Scientist: A proline in one of the target's loops sits among hydrophobic side chains from both helices of a 67-residue minibinder and the loop between them. The target is a DUF2190 family protein from Bradyrhizobium.

The target sequence is: MPLPVDRPFYDVPAYAASASIGASPVAAVAVAPVAGYIQRVVAAPGGTTTGTITVAVGVNGGADIAAGALQLAPGAGSRNGAVTEIPLVGNSSVYVSEGDLITFTPSGGGGANIPGAFLAVIRAI

The starting binder is: MSDDDYDERIARYAREGLKRALERVIEQAEAEGIEINMDDGWSADEIADHVIDILEQDWRRRRRRRS

Predicted starting complex, target first:
Amino acid sequence: MPLPVDRPFYDVPAYAASASIGASPVAAVAVAPVAGYIQRVVAAPGGTTTGTITVAVGVNGGADIAAGALQLAPGAGSRNGAVTEIPLVGNSSVYVSEGDLITFTPSGGGGANIPGAFLAVIRAI
Amino acid sequence: MSDDDYDERIARYAREGLKRALERVIEQAEAEGIEINMDDGWSADEIADHVIDILEQDWRRRRRRRS
Repeated sequence: MPLPVDRPFYDVPAYAASASIGASPVAAVAVAPVAGYIQRVVAAPGGTTTGTITVAVGVNGGADIAAGALQLAPGAGSRNGAVTEIPLVGNSSVYVSEGDLITFTPSGGGGANIPGAFLAVIRAI
Repeated sequence: MSDDDYDERIARYAREGLKRALERVIEQAEAEGIEINMDDGWSADEIADHVIDILEQDWRRRRRRRS
């Protein structure tokens, strides 16, 4: 993705981790470092689950961001991470202010306590 | 700074931050007596790398669709 002659976007990462995203999942929280919108989310597990891990993304305890969920498939020895680009049109829930809490909530995986990592790419306004 | 240079800087910064965040939550869980089950051969580094590899692959797919 080379942008045009000048870069019209300024993207900033917001990241978080959880010690447990399979069995007894624990949500992870990142702090938005700039005002903008969550343009993309990424997650990866550090181990194997018995079911698909659904990761919901939300801001300040609000409703889950539409089209923001990730699905981390089960499977022994696999690197089953996921990424999704979140559409801006018709999706006002993606906006953040500096200091807002971005929550990644894993569920459905089961199995063992496995760690996981989460990343939101915030496009600054 | 070129767009590719900026994307690489974002990736490097996020990788370092994810590694540290993973290490901290794993260390805290272990200190609390919680068993953490990583797949054999995985580490905080490899989980962070995987997140960033996914992101970089997604950036490459978007570039191909537009060219």

Colleague: That is target Pro115. The binder's first helix runs along target Pro13, Tyr15 and Ala17, while its second covers a strand surface that includes target Val42, Ala117 and Leu119. All structures and outcomes here are computed, with no binding measurements behind them.

Scientist: The start is our incumbent, the design to beat. Is a candidate with tyrosine in place of Leu18, Ile36 and Trp59, and tryptophan in place of Val51, better, worse or the same?

Colleague: Far worse, by prediction. Binder Leu18, Ile36 and Val51 normally lie against the target, so larger rings may crowd it. No reliable bound arrangement emerges to show which substitution matters.

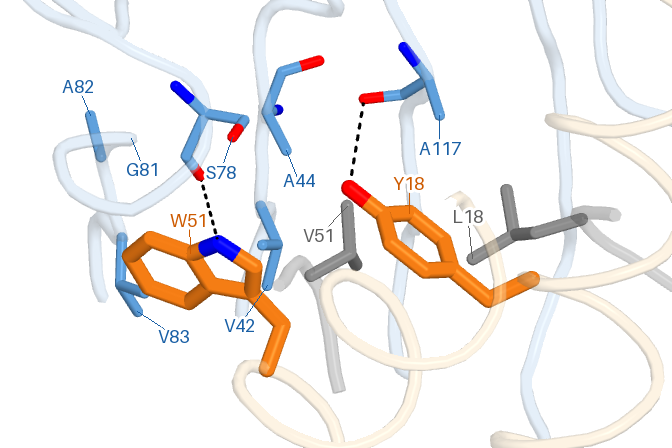
Tryptophan in place of Val51 and tyrosine in place of Leu18 near target Val42, Ala44 and Ala117, with old side chains gray, new ones orange and target residues blue. Throughout, dashed lines are the polar contacts of just the one model drawn; only those that persist from model to model count as bonds in the text.

Scientist: Say whether this hurts or helps: methionine in place of Tyr6, proline in place of Met38, tyrosine in place of Trp42 and aspartate in place of His50.

Colleague: It helps predicted binding, making this the incumbent. On the second helix, position 50 trades hydrogen bonds to the backbone of target Arg79 and Gly81 for bonds to Gly77 and Ser78; a carboxylate suits exposed backbone amides. Binder Tyr42 meets target Gly46 and Ala76 instead of Arg79, binder Pro38 stays on target Pro115, and binder Met6 keeps only target Tyr10. No substitution earns the credit alone.

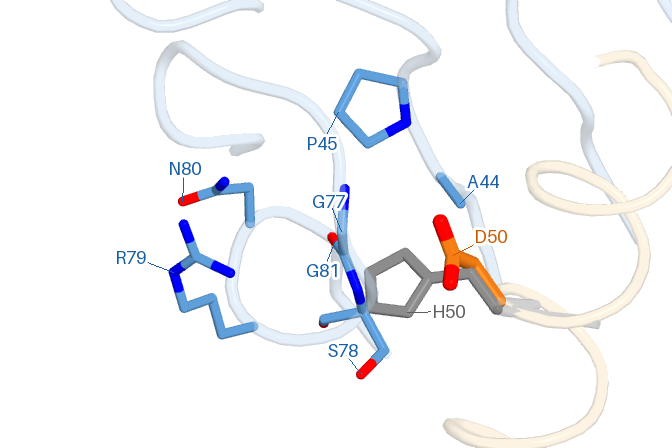
Aspartate in place of His50, near target Gly77, Ser78 and Arg79.

Scientist: Suppose we have tryptophan in place of Ile10 and Leu55, tyrosine in place of Ile47 and histidine in place of Arg65. Is the binder poorer?

Colleague: Yes, it is predicted to be much poorer. Binder Tyr47 still meets target Gly46 and Pro115, both tryptophans reach target Pro13, and position 65 still has no lasting partner. Bulk may be responsible, but the contacts don't settle it.

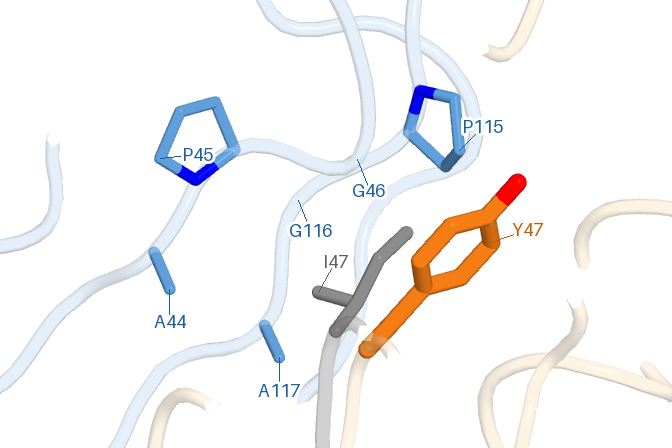
Tyrosine in place of Ile47, near target Gly46 and Pro115.

Scientist: What is your verdict on proline in place of Ile36: help, hindrance or neither?

Colleague: A predicted hindrance. This loop isoleucine rests on target Ala19 and Pro115, whereas proline only grazes Ala19 and Asn113. Binder Glu35 also loses its backbone hydrogen bond to target Asn113, suggesting that isoleucine helps seat the loop.

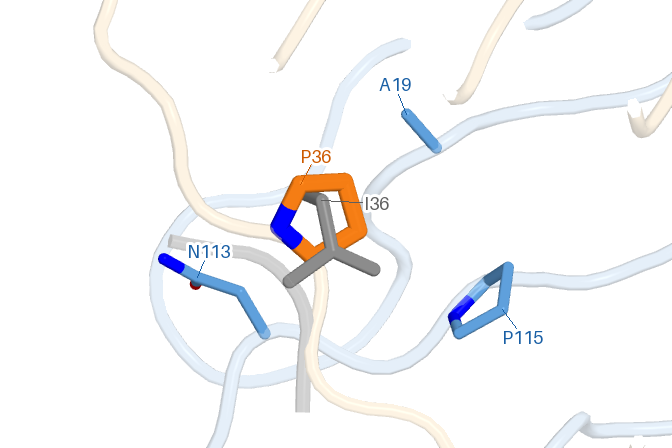
Proline in place of Ile36, near target Ala19, Asn113 and Pro115.

Scientist: Is phenylalanine in place of Leu22 likely to strengthen binding?

Colleague: No, it is expected to weaken it. This first-helix position keeps target Ala17 but exchanges Ala117 for Pro115. Binder Ile47 makes the opposite exchange, and binder Val51 loses target Ala44, so the ring seems to displace its neighbours.

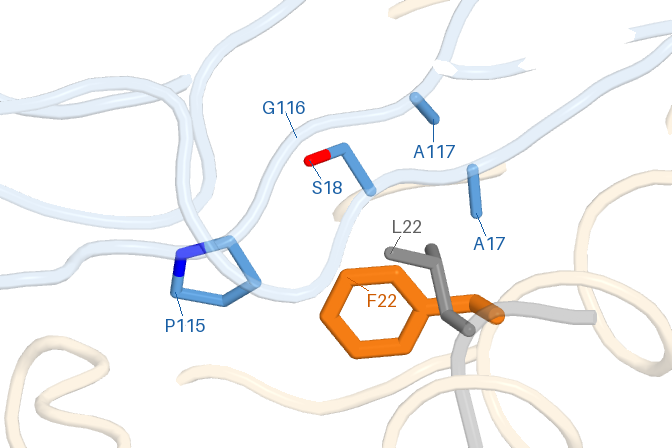
Phenylalanine in place of Leu22, near target Ala17, Pro115 and Ala117.

Scientist: Is asparagine in place of Ile10 better than the incumbent, worse or the same?

Colleague: Better, by prediction, and it becomes the incumbent. Isoleucine simply leans on target Asp11 and Pro13. Asparagine keeps Pro13 and hydrogen-bonds to the backbone of target Phe9, Tyr10 and Asp11, so its amide appears to suit this loop. Contacts also form near the binder's N-terminus: its Asp4 makes a salt bridge with target Arg7, and its Asp7 rests against that arginine and bonds to the target's Phe9 backbone.

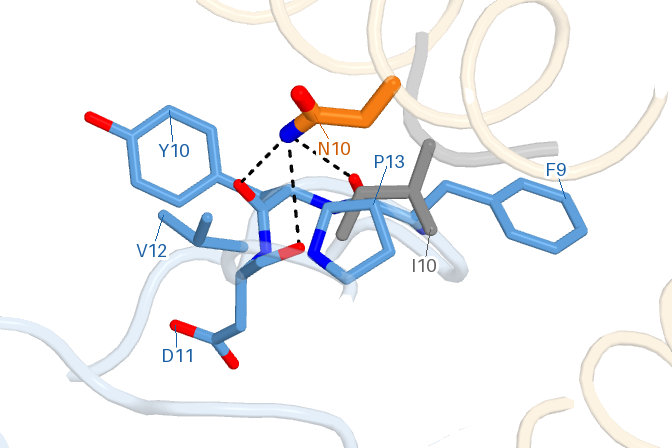
Asparagine in place of Ile10, near target Phe9, Tyr10 and Asp11.

Scientist: Does it hurt or help to put phenylalanine in place of Tyr13, threonine in place of Glu35, valine in place of Asp50 and tyrosine in place of Val51?

Colleague: It hurts predicted binding badly, leaving no trustworthy complex. Binder Val51 normally fits against target Val42, Ala117 and Leu119, where tyrosine may lack room, though the other substitutions could contribute.

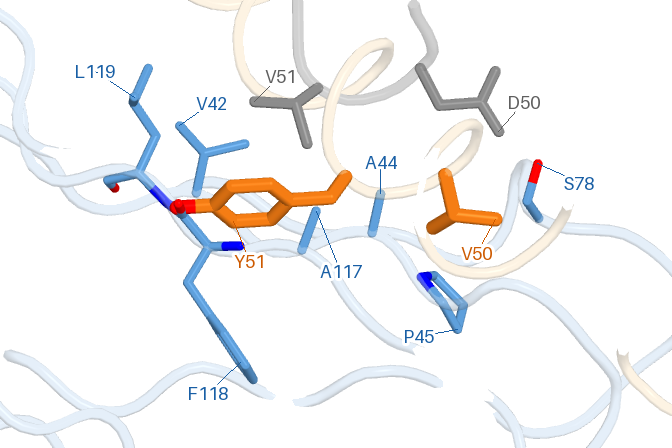
Tyrosine in place of Val51 and valine in place of Asp50, overlaid on the earlier design's pose near target Val42, Ser78 and Leu119.

Scientist: Suppose proline stands in place of Glu35. Does binding suffer?

Colleague: Yes, it is computed to. The loop's backbone bond to target Asn113 survives, yet those distant N-terminal contacts of binder Asp4 and Asp7 disappear. Nothing local explains the result.

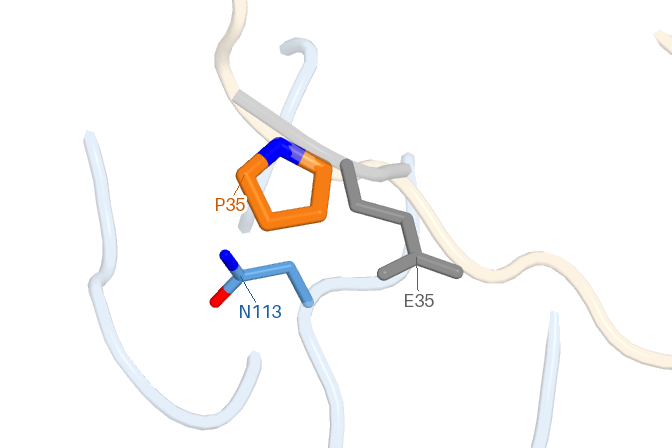
Proline in place of Glu35, near target Asn113.

Scientist: How do you judge phenylalanine in place of Asp3, methionine in place of Asn10, and tyrosine in place of Leu18 and Pro38?

Colleague: A large predicted hindrance, with no dependable placement on the target. Methionine cannot reproduce asparagine's hydrogen bonds, and tyrosine may not fit leucine's space by target Tyr15 and Ala117, but both explanations are tentative.

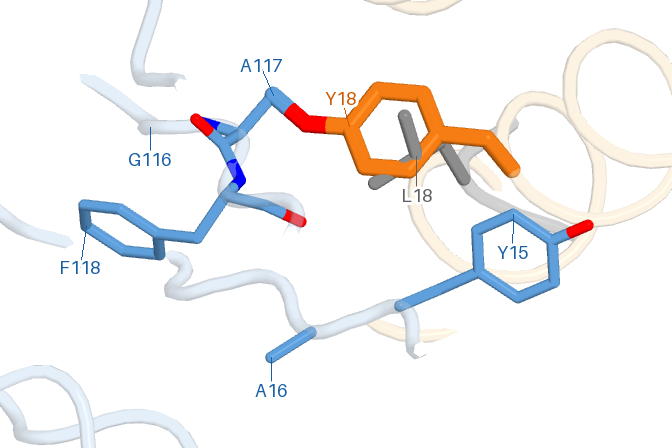
Tyrosine in place of Leu18, near target Tyr15 and Ala117.

Scientist: Is alanine in place of Val51 likely to tighten binding?

Colleague: No, modelled binding weakens. Alanine keeps target Leu119 but loses Val42 and Ala117, and the N-terminal contacts go too. Binder Leu18 and Ile52 now reach target Leu119, apparently without making up for valine's two methyl groups.

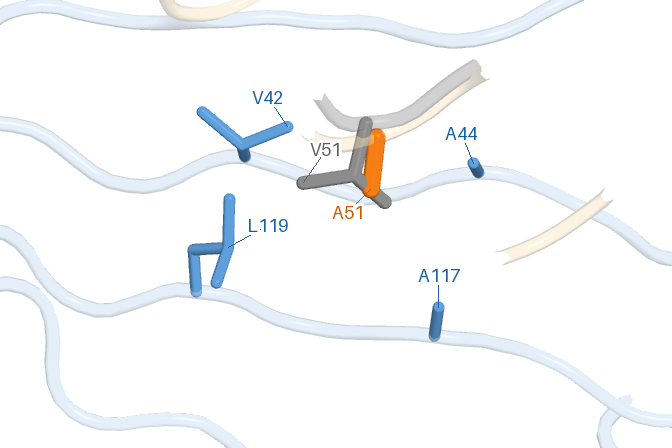
Alanine in place of Val51, near target Val42, Ala117 and Leu119.

Scientist: Better, worse or the same with serine in place of Asp3, tyrosine in place of Asn10, phenylalanine in place of Ile36 and threonine in place of Ile54?

Colleague: Far worse in the prediction. The tyrosine touches target Asp11, Val12, Pro13 and Val121 but lacks asparagine's bonds to the backbone. Position 3 releases target Val5 and Tyr10, the binder shifts, and the N-terminal contacts vanish. Positions 36 and 54 stay engaged, so the first helix may be the trouble.

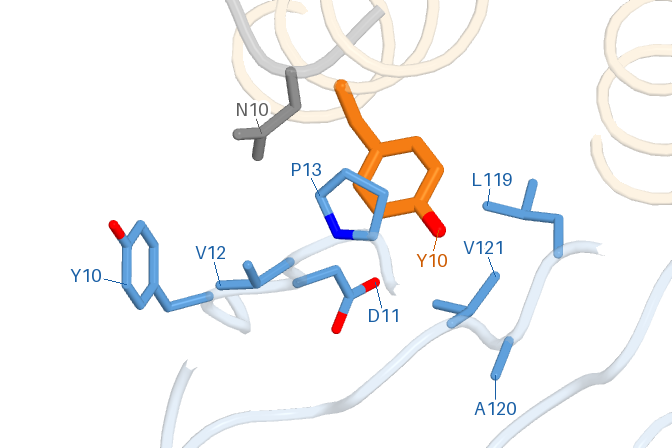
Tyrosine in place of Asn10, near target Asp11, Pro13 and Val121.

Scientist: Tell me whether this helps or hurts: phenylalanine in place of Asp3 and Ile47, methionine in place of Ala14 and tyrosine in place of Arg61.

Colleague: It is predicted to hurt greatly. Binder Phe47 loses target Ala44, binder Phe3 only brushes target Pro8, and methionine still meets just Pro13. Tyrosine finds no steady partner. The binder moves, perhaps to accommodate the bulk, gaining a salt bridge from its Arg62 to target Glu85 but losing the N-terminal contacts.

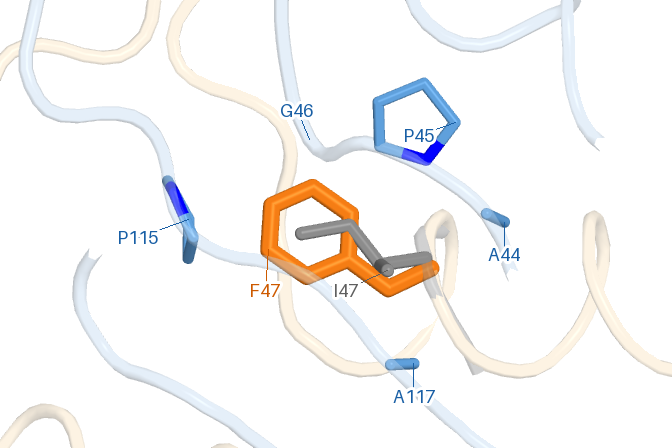
Phenylalanine in place of Ile47, near target Ala44, Gly46 and Pro115.

Scientist: Imagine isoleucine in place of Leu22, valine in place of Ile36 and Ile54, and lysine in place of Asp50. Is that a poorer binder?

Colleague: Yes, far poorer as modelled. Position 54 keeps target Val42 but loses Ala44, Gly81 and Val83, suggesting that valine is too short. Lysine bonds to the backbone of target Ser78, and positions 22 and 36 keep their partners, but the binder shifts and sheds the N-terminal contacts.

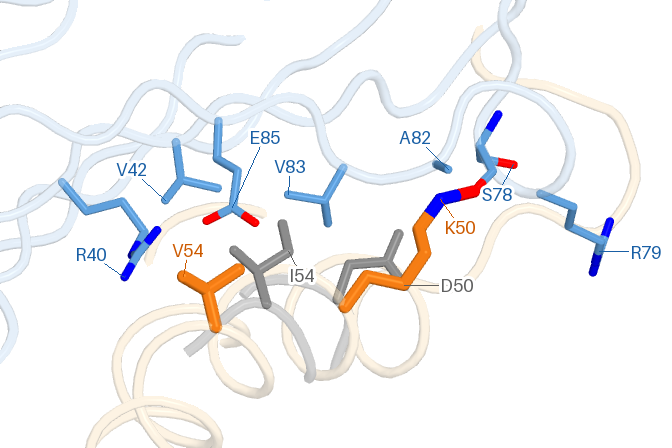
Valine in place of Ile54 and lysine in place of Asp50 near target Val42, Ser78 and Val83, with the old binder overlaid on the new pose.

Scientist: Your verdict on valine in place of Gly17 and Leu18, tryptophan in place of Ile47 and serine in place of Asp50?

Colleague: A severe hindrance, by prediction. Binder Ile47 lies against target Ala44, Gly46 and Pro115, where tryptophan may be too big. Without a credible complex, the cause stays open.

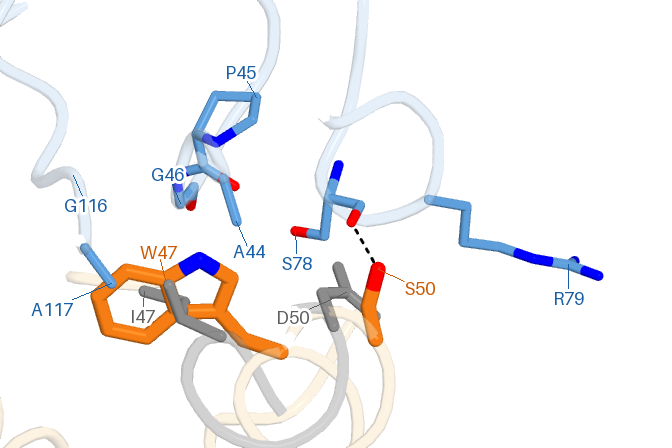
Tryptophan in place of Ile47 and serine in place of Asp50, near target Ala44, Gly46 and Ser78.

Scientist: Is stronger binding likely with phenylalanine in place of Leu55?

Colleague: No, much weaker binding is expected. This second-helix leucine touches target Phe9, Arg40, Val42 and Val121. The ring keeps only Val121 and adds Leu119, and the N-terminal contacts go. Leucine's shape may help hold the target's Phe9 loop beside the strands.

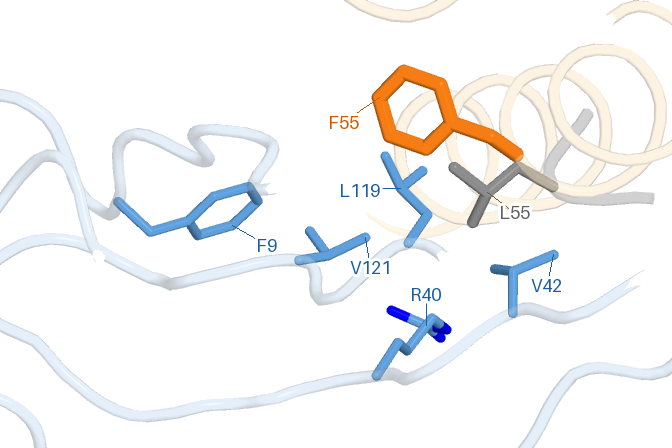
Phenylalanine in place of Leu55, near target Phe9, Val42 and Val121.

Scientist: How does a candidate compare with the incumbent if it has leucine in place of Asp3, threonine in place of Pro38 and Tyr42, and tyrosine in place of Arg62?

Colleague: It is predicted to be worse. The threonines keep target Pro115 and Gly46, a like-charge pairing with target Arg40 disappears, and binder Asp50 gains a salt bridge to target Arg79. But position 3 disengages and the N-terminal contacts are lost, which may outweigh those gains.

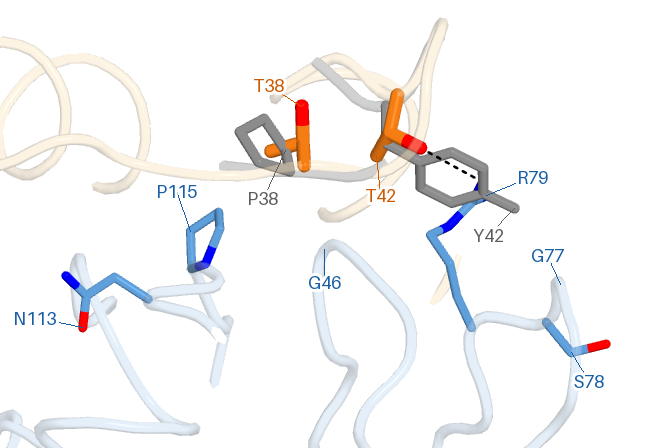
Threonine in place of Tyr42 and Pro38, near target Gly46, Arg79 and Pro115.

Scientist: Say whether alanine in place of Ile36 hurts or helps.

Colleague: It hurts computed binding, despite new contacts farther along the binder's loop. Alanine keeps target Ala19, but both it and binder Ile47 lose target Pro115. As with proline here, binder Glu35 releases target Asn113, again suggesting that isoleucine anchors the loop.

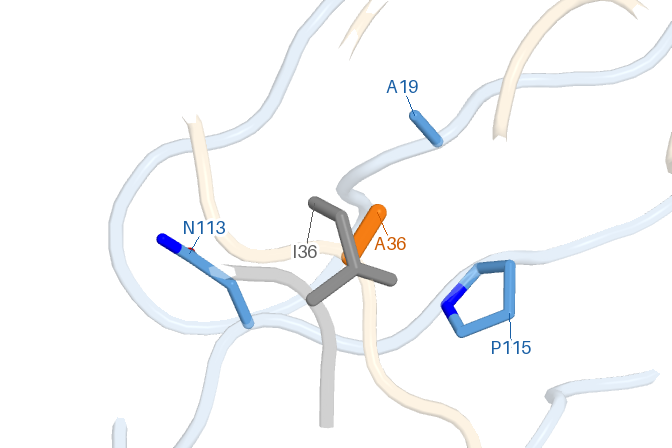
Alanine in place of Ile36, near target Ala19, Asn113 and Pro115.

Scientist: Suppose we take asparagine in place of Asp3, leucine in place of Ala14, lysine in place of Pro38 and arginine in place of Leu55. Is binding poorer?

Colleague: Yes, by a wide predicted margin. Arginine trades all of position 55's partners for target Leu119, and its charge probably suits that hydrophobic surface poorly. Binder Leu14 adds target Tyr15 and Leu119, and lysine keeps target Pro115, but position 3 detaches and the N-terminal contacts go.

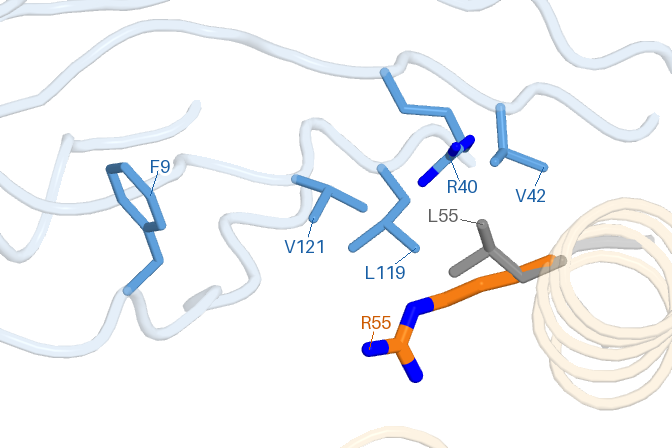
Arginine in place of Leu55, near target Phe9, Arg40 and Leu119.

Scientist: Which design stands best overall?

Colleague: The incumbent carrying Met6, Asn10, Pro38, Tyr42 and Asp50. It is predicted to bind far better than the start, with a confidently modelled interface.

Its sequence is: MSDDDMDERNARYAREGLKRALERVIEQAEAEGIEINPDDGYSADEIADDVIDILEQDWRRRRRRRS

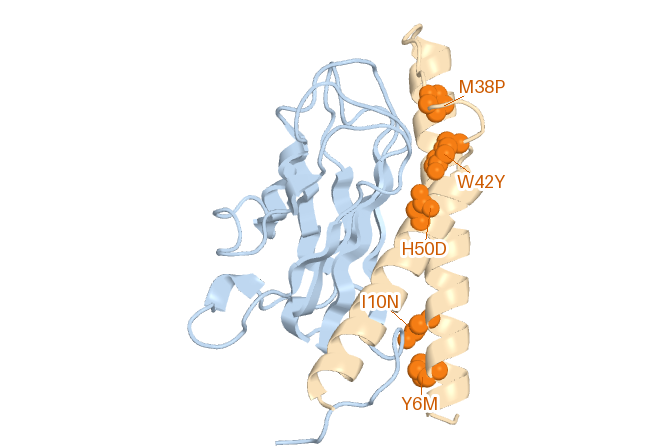
The whole final complex, with the target pale blue, the binder pale orange and side chains that differ from the start as orange spheres.

Scientist: So what does this target want from a binder?

Colleague: The predictions favor polar groups facing exposed loop backbone. Binder Asn10 is the clearest case, bonding along target Phe9 to Asp11, with binder Asp4 and Asp7 engaging the same loop. Binder Met6, Pro38, Tyr42 and Asp50 are supported only as a set.

Elsewhere they favor medium-sized aliphatic side chains on the binder: Leu22 on target Ala17, Ile36 and Ile47 around target Pro115, and Val51, Ile54 and Leu55 around target Val42. Single substitutions argue against phenylalanine at binder positions 22 and 55, alanine at 36 and 51, and proline at 35 and 36. Aromatic rings at 10, 18, 47 and 51 also look worth avoiding, although that evidence comes only from combined substitutions.